Minibinder variants against a Chromobacterium chemotaxis protein

Target, a chemotaxis protein from Chromobacterium: MDLEQELANHAELKQCLKEALSRQSGLDAEVVSRDDRCELGQWLHSHAKGAHGGLGILQTCISRHAMLHREAGQIARLINQRRFQEAARALDDDALDVAISAAASSIHLLRQAIDEDKPAST

Starting binder: MSKKEEYAELFKSMSSKEVSKFIDELMKESKENGNIAIEVFYEIAFDLGPDSELRKALIRKLGEIDAQ

The predicted pose of the binder on its target:
């Protein structure tokens, strides 16, 4: 999994939704709204099952990533329902920007925590 | 009563400045407790409607904290 590419893809979610709104083109809102259909989400969930599952920052990443997808998915549903004015208002809100930034920041901290959380001897 | 419900009820009586100060004091008092509570504050914020002043205050404050 290419983490930097996944972070870049998630950073572009707002612009992708804006373009879909501008073109009035449908999106797969179910896929957009799920946190387990992207490579980043699968990577996070696999770590939850692994040796790093006890790291508090991992739970933070999972929660923030899920909220990012929830907000993006709601906007995609509005576009699919042709509720374009509502979608435009939701995209004008800073909430999606904050969700994207918060998830990315926590994932950078997770990488540092995984590197530092090497299994102790014995 | 969950921590989410407790904080949401508390914030109802607060202005945006009071919410920001409360979060700052919580983080200053205990980083561990503050870090746990931040995720609860995100949940409260995203449950509120886009016109809610509380949502706007929480989102702005949480964005500031995570940008540090």
């Amino acid at each position: 999994m290419d983490l930097e590419q996944e972070l870049a893809n998630h950073a572009e979610l707002k612009q992708c939704l804006k373009e879909a709104l501008s073109r009035q083109s449908g999106l797969d809102a179910e896929v957009v709204s799920r946190d387990d259909r992207c490579e980043l989400g699968q990577w996070l969930h696999s770590h939850a099952k692994g040796a790093h599952g006890g790291l508090g920052i991992l739970q933070t990443c999972i929660s923030r990533h899920a909220m990012l997808h929830r907000e993006a998915g709601q906007i995609a549903r509005l576009i699919n329902q042709r509720r374009f004015q509502e979608a435009a208002r939701a995209l004008d809100d800073d909430a999606l920007d904050v969700a994207i930034s918060a998830a990315a920041s926590s994932i950078h901290l997770l990488r540092q925590a995984i590197d530092e959380d090497k299994p102790a001897s014995t | 009563m969950s921590k989410k419900e407790e904080y949401a009820e508390l914030f109802k009586s607060m202005s945006s400045k009071e919410v920001s100060k409360f979060i700052d004091e919580l983080m200053k008092e205990s980083k561990e407790n503050g870090n746990i509570a931040i995720e609860v504050f995100y949940e409260i914020a995203f449950d509120l409607g886009p016109d809610s002043e509380l949502r706007k205050a929480l989102i702005r404050k949480l964005g500031e904290i995570d940008a540090q």

All structures and binding outcomes here were predicted by computer, and none was measured.

1. E39->D probably left the binder holding the target less tightly, according to the prediction. In the starting design, E39 on binder helix 3 lay against target T60 and formed a salt bridge with target R64. The variant could not be placed reliably on the target. Aspartate keeps the charge but is one methylene shorter, so it may have lacked the reach for R64. The starting design remained the incumbent.

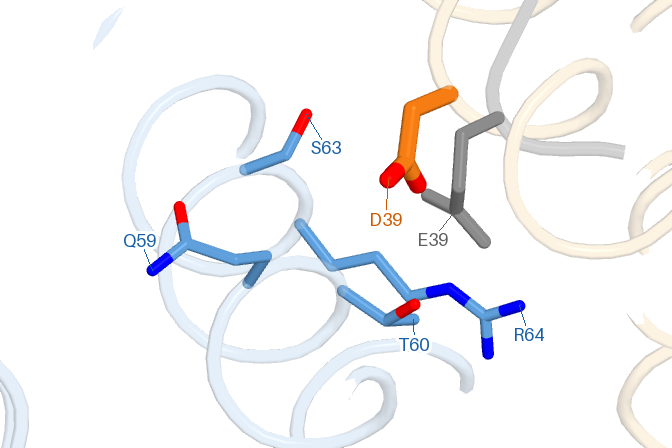
E39->D beside target T60, S63 and R64, with the old side chain in gray, the new one in orange and target residues in blue. Dashes in these pictures mark polar contacts in a single prediction; the text counts only contacts that most of the models share.

2. Predicted affinity for the R55->I variant fell steeply. R55, on binder helix 4, had formed salt bridges with target E71 and D93, and without it no dependable binding mode emerged. A short, branched hydrocarbon cannot pair with carboxylates, which suggested that this acidic patch needed the long, positively charged side chain. R55 was retained.

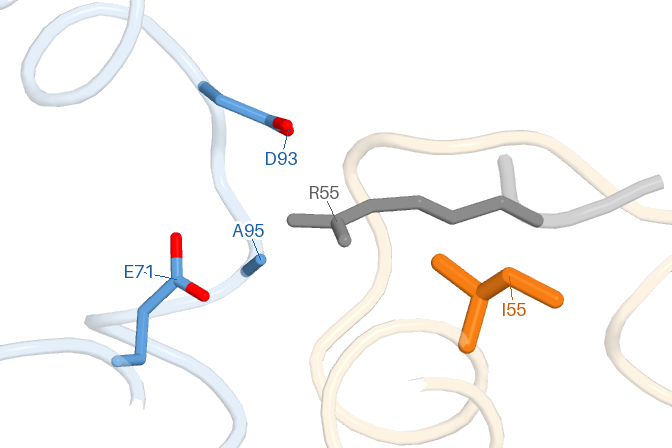
R55->I, with the variant overlaid on the earlier design's pose, near target E71, D93 and A95.

3. If tested, the variant with E39->D, F46->M and D66->E would be expected to finish behind the incumbent. F46 on binder helix 3 had rested against target M67, E71 and A95, while D66 on helix 4 had paired with target R64 and touched A102. The variant's placement was too uncertain to assign new contacts. E39->D had already been unfavorable alone, so any cost of removing the aromatic ring or lengthening residue 66 stayed unresolved. None of these substitutions was kept.

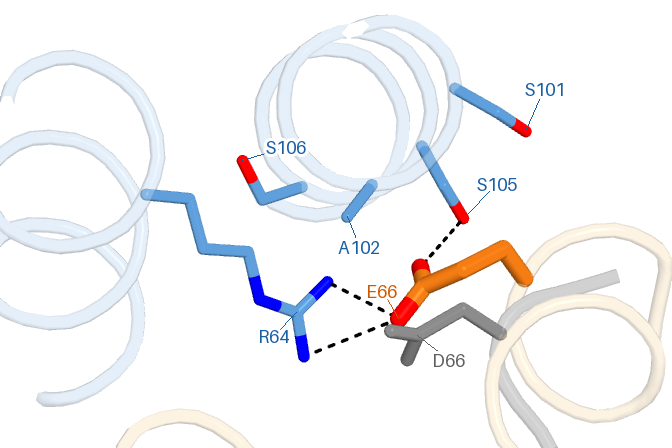
D66->E near target R64, S101, A102 and S105.

4. With P50->R, G63->K and D66->Q, the modelled binder appeared to bind more tightly. Binder loop residue P50 had only grazed target D93, whereas R50 formed a salt bridge with target E71, hydrogen-bonded to Q74 and lay against A90. On helix 4, G63 had scarcely reached target V98, whereas K63 packed against V98 and D94 and paired with the D94 carboxylate. Q66 gave up the salt bridge to target R64, but hydrogen-bonded to the V98 backbone and contacted S101 and A102. Long basic side chains facing target acids plausibly contributed, although this variant could not apportion the gain. It became the incumbent.

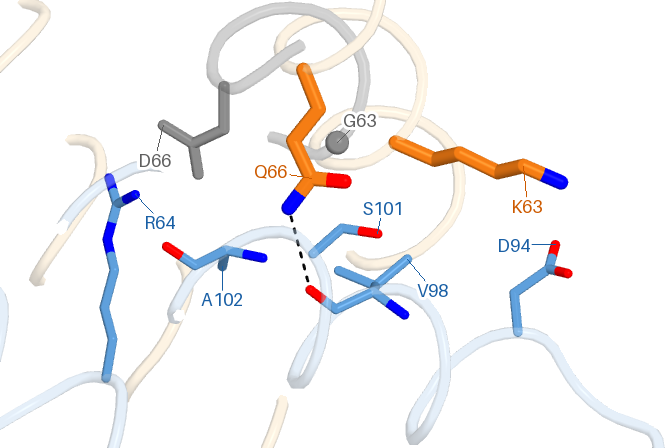
D66->Q and G63->K with target R64, D94, V98, S101 and A102.

5. For this binder, E43->Q, D47->E and Q66->E together were predicted to be about neutral. On binder helix 3, E43 had leaned on target M67, while Q43 only brushed S63 and M67. The salt bridge from D47 to target R70 disappeared, and E47 found no lasting partner. E66 exchanged the glutamine's contacts for a hydrogen bond to target S105. The lost interactions therefore seemed either modest in value or compensated. The incumbent was unchanged.

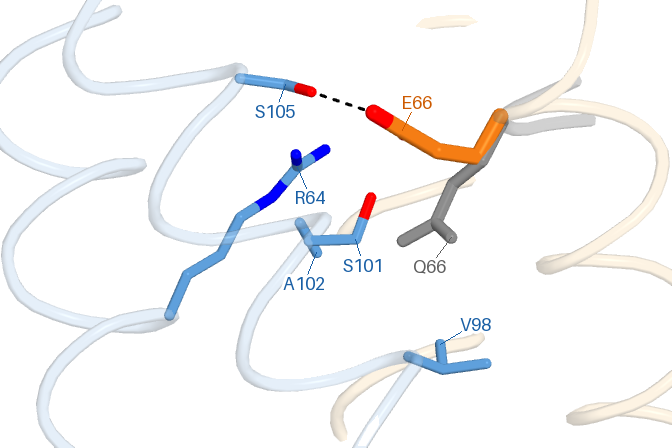
Q66->E near target V98, S101, A102 and S105.

6. G49->P probably tightened binding, as modelled. Neither glycine nor proline at this binder loop position made persistent contact with the target, so contacts did not explain the gain. Proline restricts the backbone and may have steadied the loop that presents binder R50. P49 was carried forward in the new incumbent.

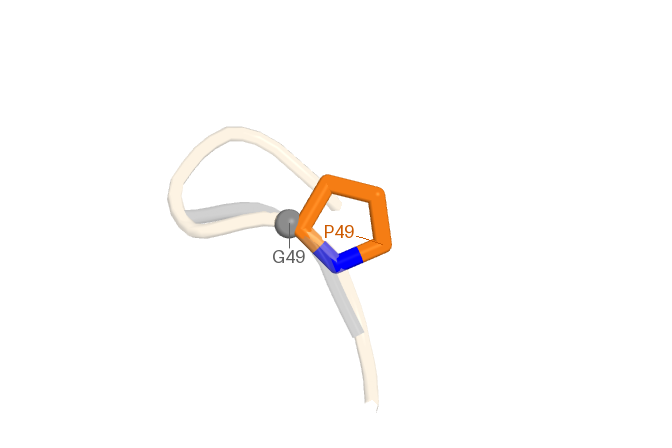
G49->P in the binder loop, with no target residue near enough to draw.

7. Predicted affinity for the variant with E39->L, D47->N and I59->R dropped sharply. Binder E39 and D47 had paired with target R64 and R70, respectively, and I59 on helix 4 had sat against target D94 and A95. No trustworthy arrangement of the new complex was obtained. Removing both negative charges would forfeit those salt bridges, and arginine may have fitted poorly where a compact isoleucine had packed, but these effects could not be separated. The variant was dropped.

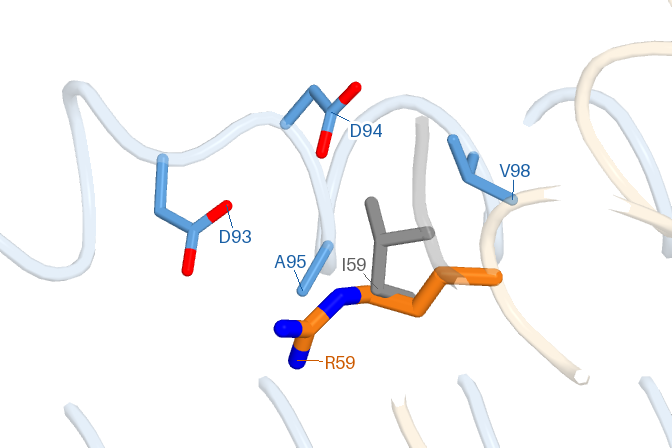
I59->R near target D93, D94, A95 and V98.

8. In a test, L10->I would be expected to come out roughly level with the incumbent. This position on binder helix 1 had no sustained contact with the target before or after. Exchanging similar hydrophobic residues away from the interface apparently changed little, and L10 stayed.

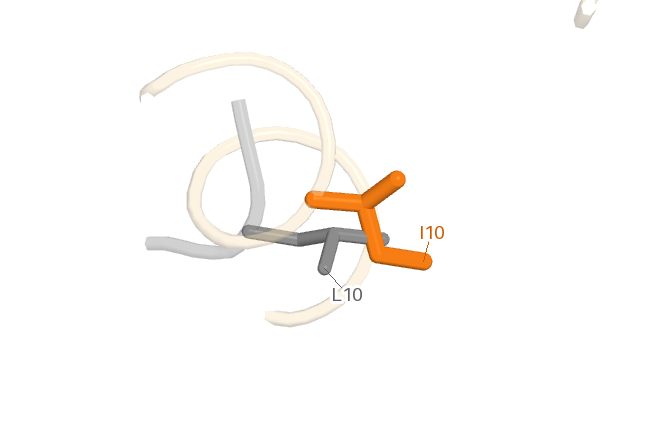
L10->I on binder helix 1, with no target residue within drawing range.

9. With E39->Q, F46->Y, R50->L and R55->H, the binder appeared to bind far less tightly in the prediction. Q39 touched target S63 instead of pairing with R64. F46 had nestled among target M67, E71, A95 and A99, whereas Y46 lay against R70 and E71 and hydrogen-bonded to Q74. L50 contacted target R89 and A90, and H55 hydrogen-bonded to target D93, but neither replaced the arginines' salt bridges to E71. Binder D47 also lost target R70. Extra packing by binder Y42 and Q66 apparently could not offset the lost charge pairs and the ring's altered seating. The incumbent stood.

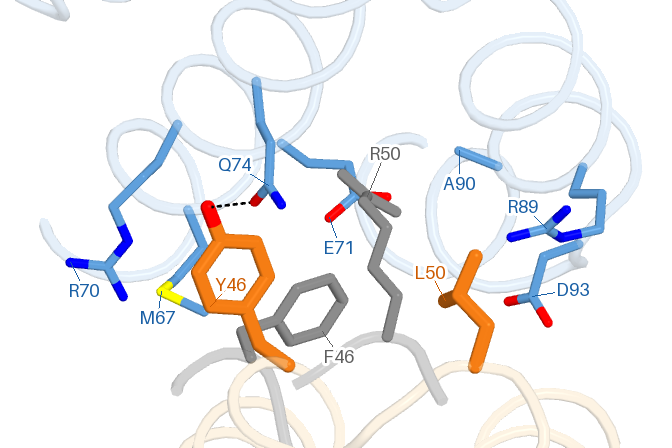
F46->Y and R50->L with target M67, R70, E71, Q74, R89 and A90.

10. For this binder, L26->V, D47->E and Q66->M were computed to hinder binding severely. Position 26 on binder helix 2 made no lasting target contact in either form. E47 again failed to hold target R70, M66 touched target A102 but lacked the hydrogen bond to the V98 backbone, and binder F46 lost target M67. Because D47->E had been tolerated in variant 5, it seemed unlikely to be the whole cause. The smaller V26 might have disturbed the binder's own packing, but it was not examined alone. Nothing was carried forward.

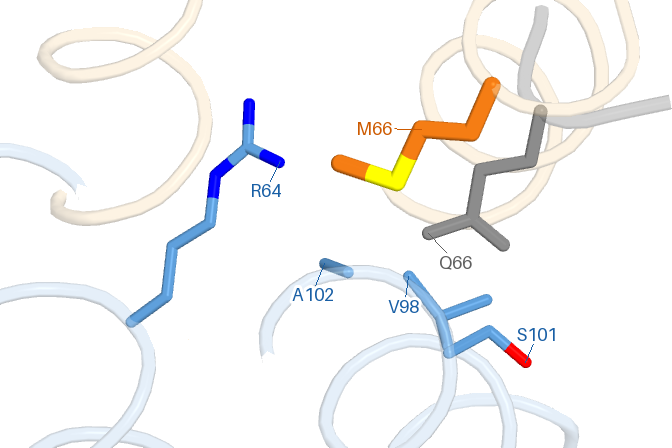
Q66->M near target R64, V98, S101 and A102.

11. R50->N probably loosened the binder's predicted hold. Arginine had engaged target E71, Q74 and A90, whereas asparagine only skimmed E71, L78, A90 and D93. This single substitution supported a contribution from R50 itself, since a short neutral amide seemed unable to replace its charge and reach. R50 was kept.

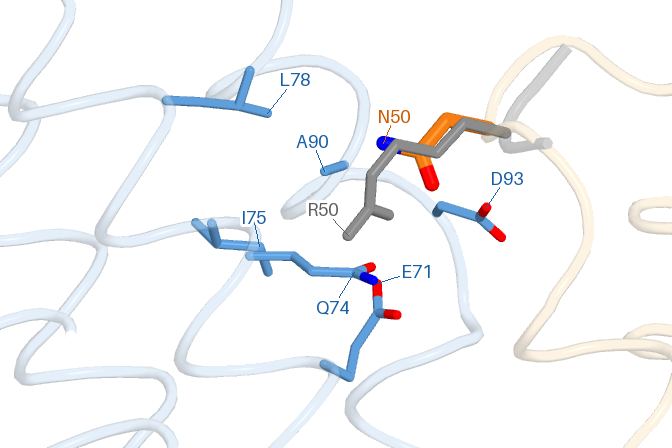
R50->N with target E71, Q74, L78, A90 and D93.

12. Predicted affinity for the variant with E43->F, R50->Y and Q66->L stayed about the same. F43 packed against target S63 and M67, which E43 had hardly reached in the incumbent. Y50 lost the salt bridge to target E71 but rested on Q74 and A90, while L66 lost the backbone hydrogen bond and made only glancing contacts. Binder F46 and I59 gained target V98, and binder Y42 lost target A102. Added nonpolar packing may have balanced the missing polar interactions, so tyrosine was not shown to equal arginine on its own. The incumbent was retained.

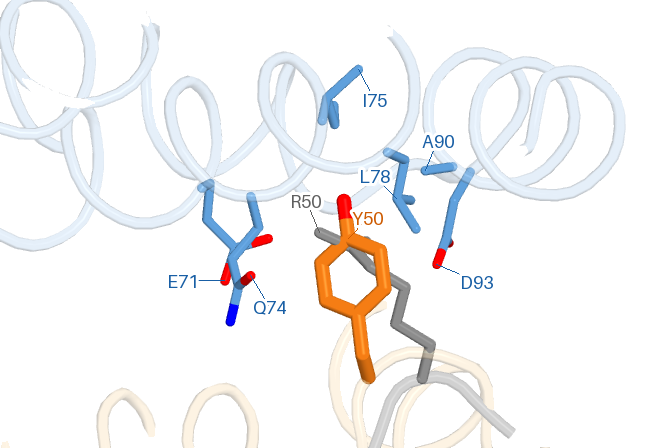
R50->Y near target E71, Q74 and A90.

13. If tested, R50->E would be expected to trail the incumbent. Binder E50 kept only a faint contact with target A90 and lost the interactions with E71 and Q74. Reversing the charge near target E71 and D93 was plausibly repulsive, although the setback with neutral asparagine suggested that losing arginine's contacts was reason enough. R50 again stayed.

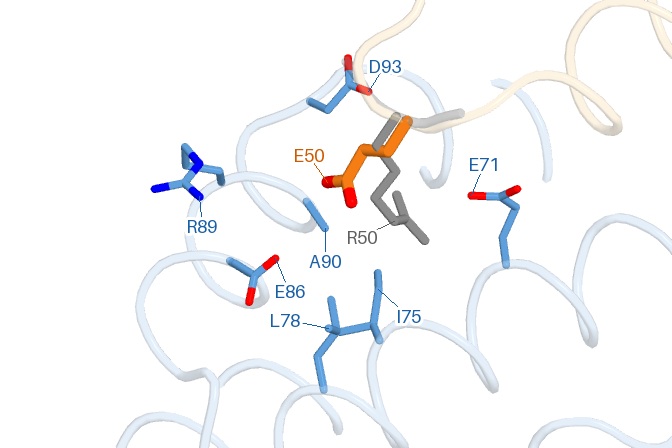
R50->E with target E71, E86, R89, A90 and D93.

14. With K28->A, the modelled binder appeared to grip the target more tightly. Neither residue at this site on binder helix 2 made steady target contact, but binder F46 gained packing against target V98. Alanine favors helices and may have subtly adjusted the scaffold, an indirect explanation that the contacts could not confirm. This variant became the incumbent.

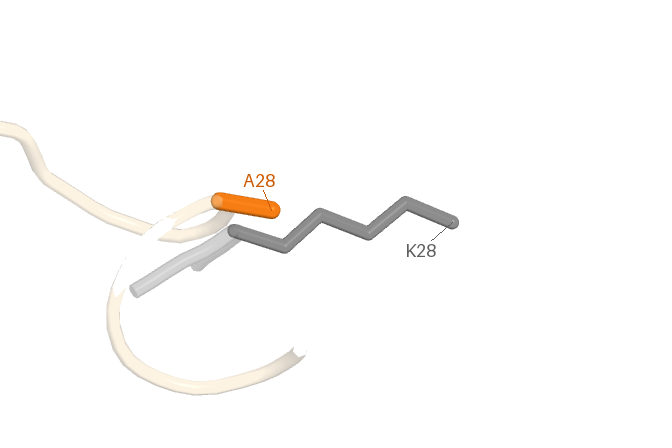
K28->A on binder helix 2, with no target residue close enough to show.

15. For this binder, E39->K, Y42->F, L62->Y and Q66->S were predicted to hinder binding greatly. K39 hydrogen-bonded to target T60 but lost the salt bridge to R64. F42 on helix 3 kept tyrosine's contacts with target M67 and A102 and added R64 and V98. On helix 4, Y62 packed against target V98 and A102 where leucine had only grazed V98, and S66 lost the glutamine's hold on V98. Binder E43 gained target M67 and I59 gained V98, while F46 lost V98. The added packing did not rescue the variant. A positive charge facing target R64 was a plausible culprit, though not an isolated one, and the incumbent stood.

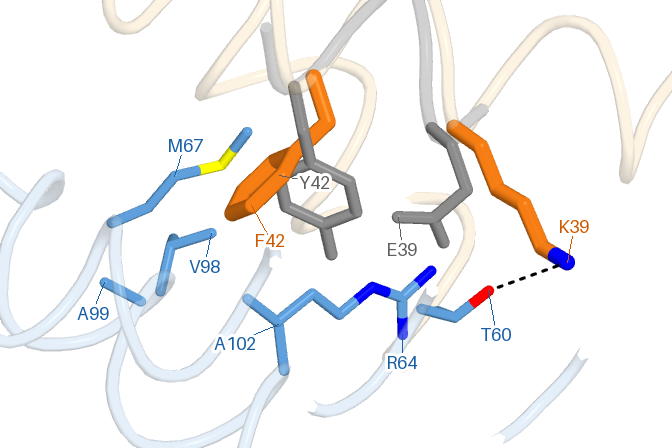
Y42->F and E39->K with target T60, R64, M67, V98 and A102.

16. K3->L, N33->A, V40->Q and E43->A together probably strengthened binding, as computed. Position 3 on binder helix 1 and positions 33 and 40 on helix 3 had no persistent target contacts before or after, and A43 merely lost a slight touch on target S63. The contacts thus left the gain unexplained. Better helix formation was one possibility, but no single substitution could be credited. All were carried forward in the new incumbent.

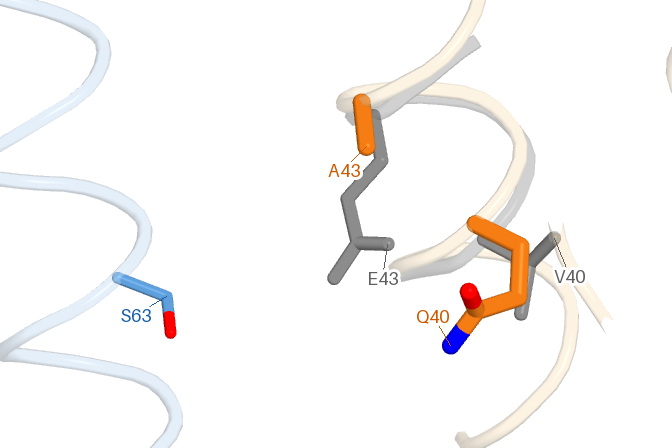
E43->A and V40->Q with target S63.

17. Predicted affinity for the variant with I38->F, F46->Y and I59->R fell by a wide margin. I38 on binder helix 3 had lightly brushed target R64. F46 had packed among target M67, E71, A95, V98 and A99, with a backbone hydrogen bond to R70, and I59 had rested on target D94 and A95. The variant had no reliable placement, so its contacts were unknown. Larger side chains, more polar at 46 and 59, may have disrupted a close fit. F46->Y and I59->R had each appeared in an earlier large loss, but neither was tried alone. The variant was discarded.

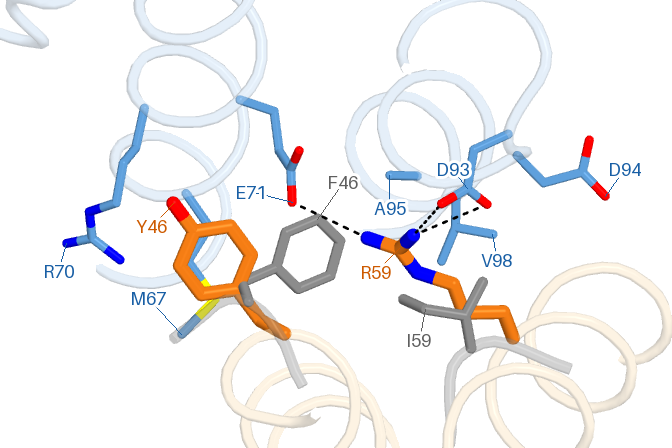
F46->Y and I59->R near target M67, R70, E71, D94, A95 and V98.

The best design overall was variant 16, whose predicted binding was far better than that of the start and whose interface was modelled with confidence. It carried K3->L, K28->A, N33->A, V40->Q, E43->A, G49->P, P50->R, G63->K and D66->Q.

Final binder: MSLKEEYAELFKSMSSKEVSKFIDELMAESKEAGNIAIEQFYAIAFDLPRDSELRKALIRKLKEIQAQ

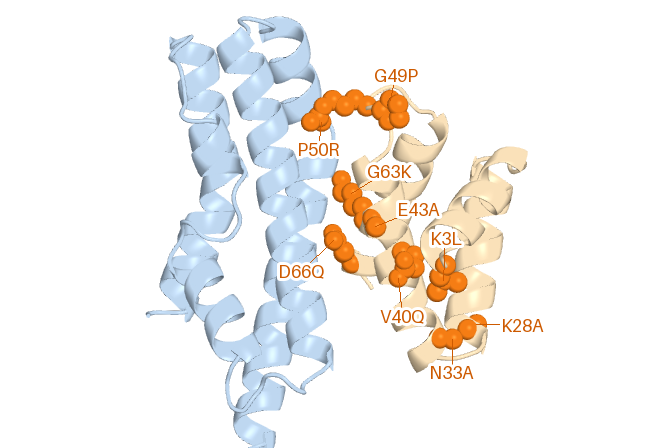
The whole final complex, with the target in pale blue, the binder in pale orange and side chains that differ from the start as orange spheres.

Against this target, the predictions favored a nonpolar center bordered by complementary charges. Binder Y42 and F46 laid aromatic rings over the target surface formed by M67, A95, V98, A99 and A102, with the compact, hydrophobic I59 against target D94 and A95. Long basic side chains met the target's acids, R50 and R55 at E71 and K63 at D94. Binder acids met its arginines, E39 at R64 and the apparently more dispensable D47 at R70. Binder Q66 hydrogen-bonded to the target V98 backbone, although glutamate and leucine were tolerated there in combinations.

Single substitutions argued most clearly against shortening binder E39, making R55 aliphatic, or placing a short amide or an acid at position 50. Combined substitutions gave less direct warnings against tyrosine at 46 and arginine at 59. Away from the interface, the predictions favored proline at binder position 49 and alanine at 28, possibly because they helped hold the contacting side chains in place.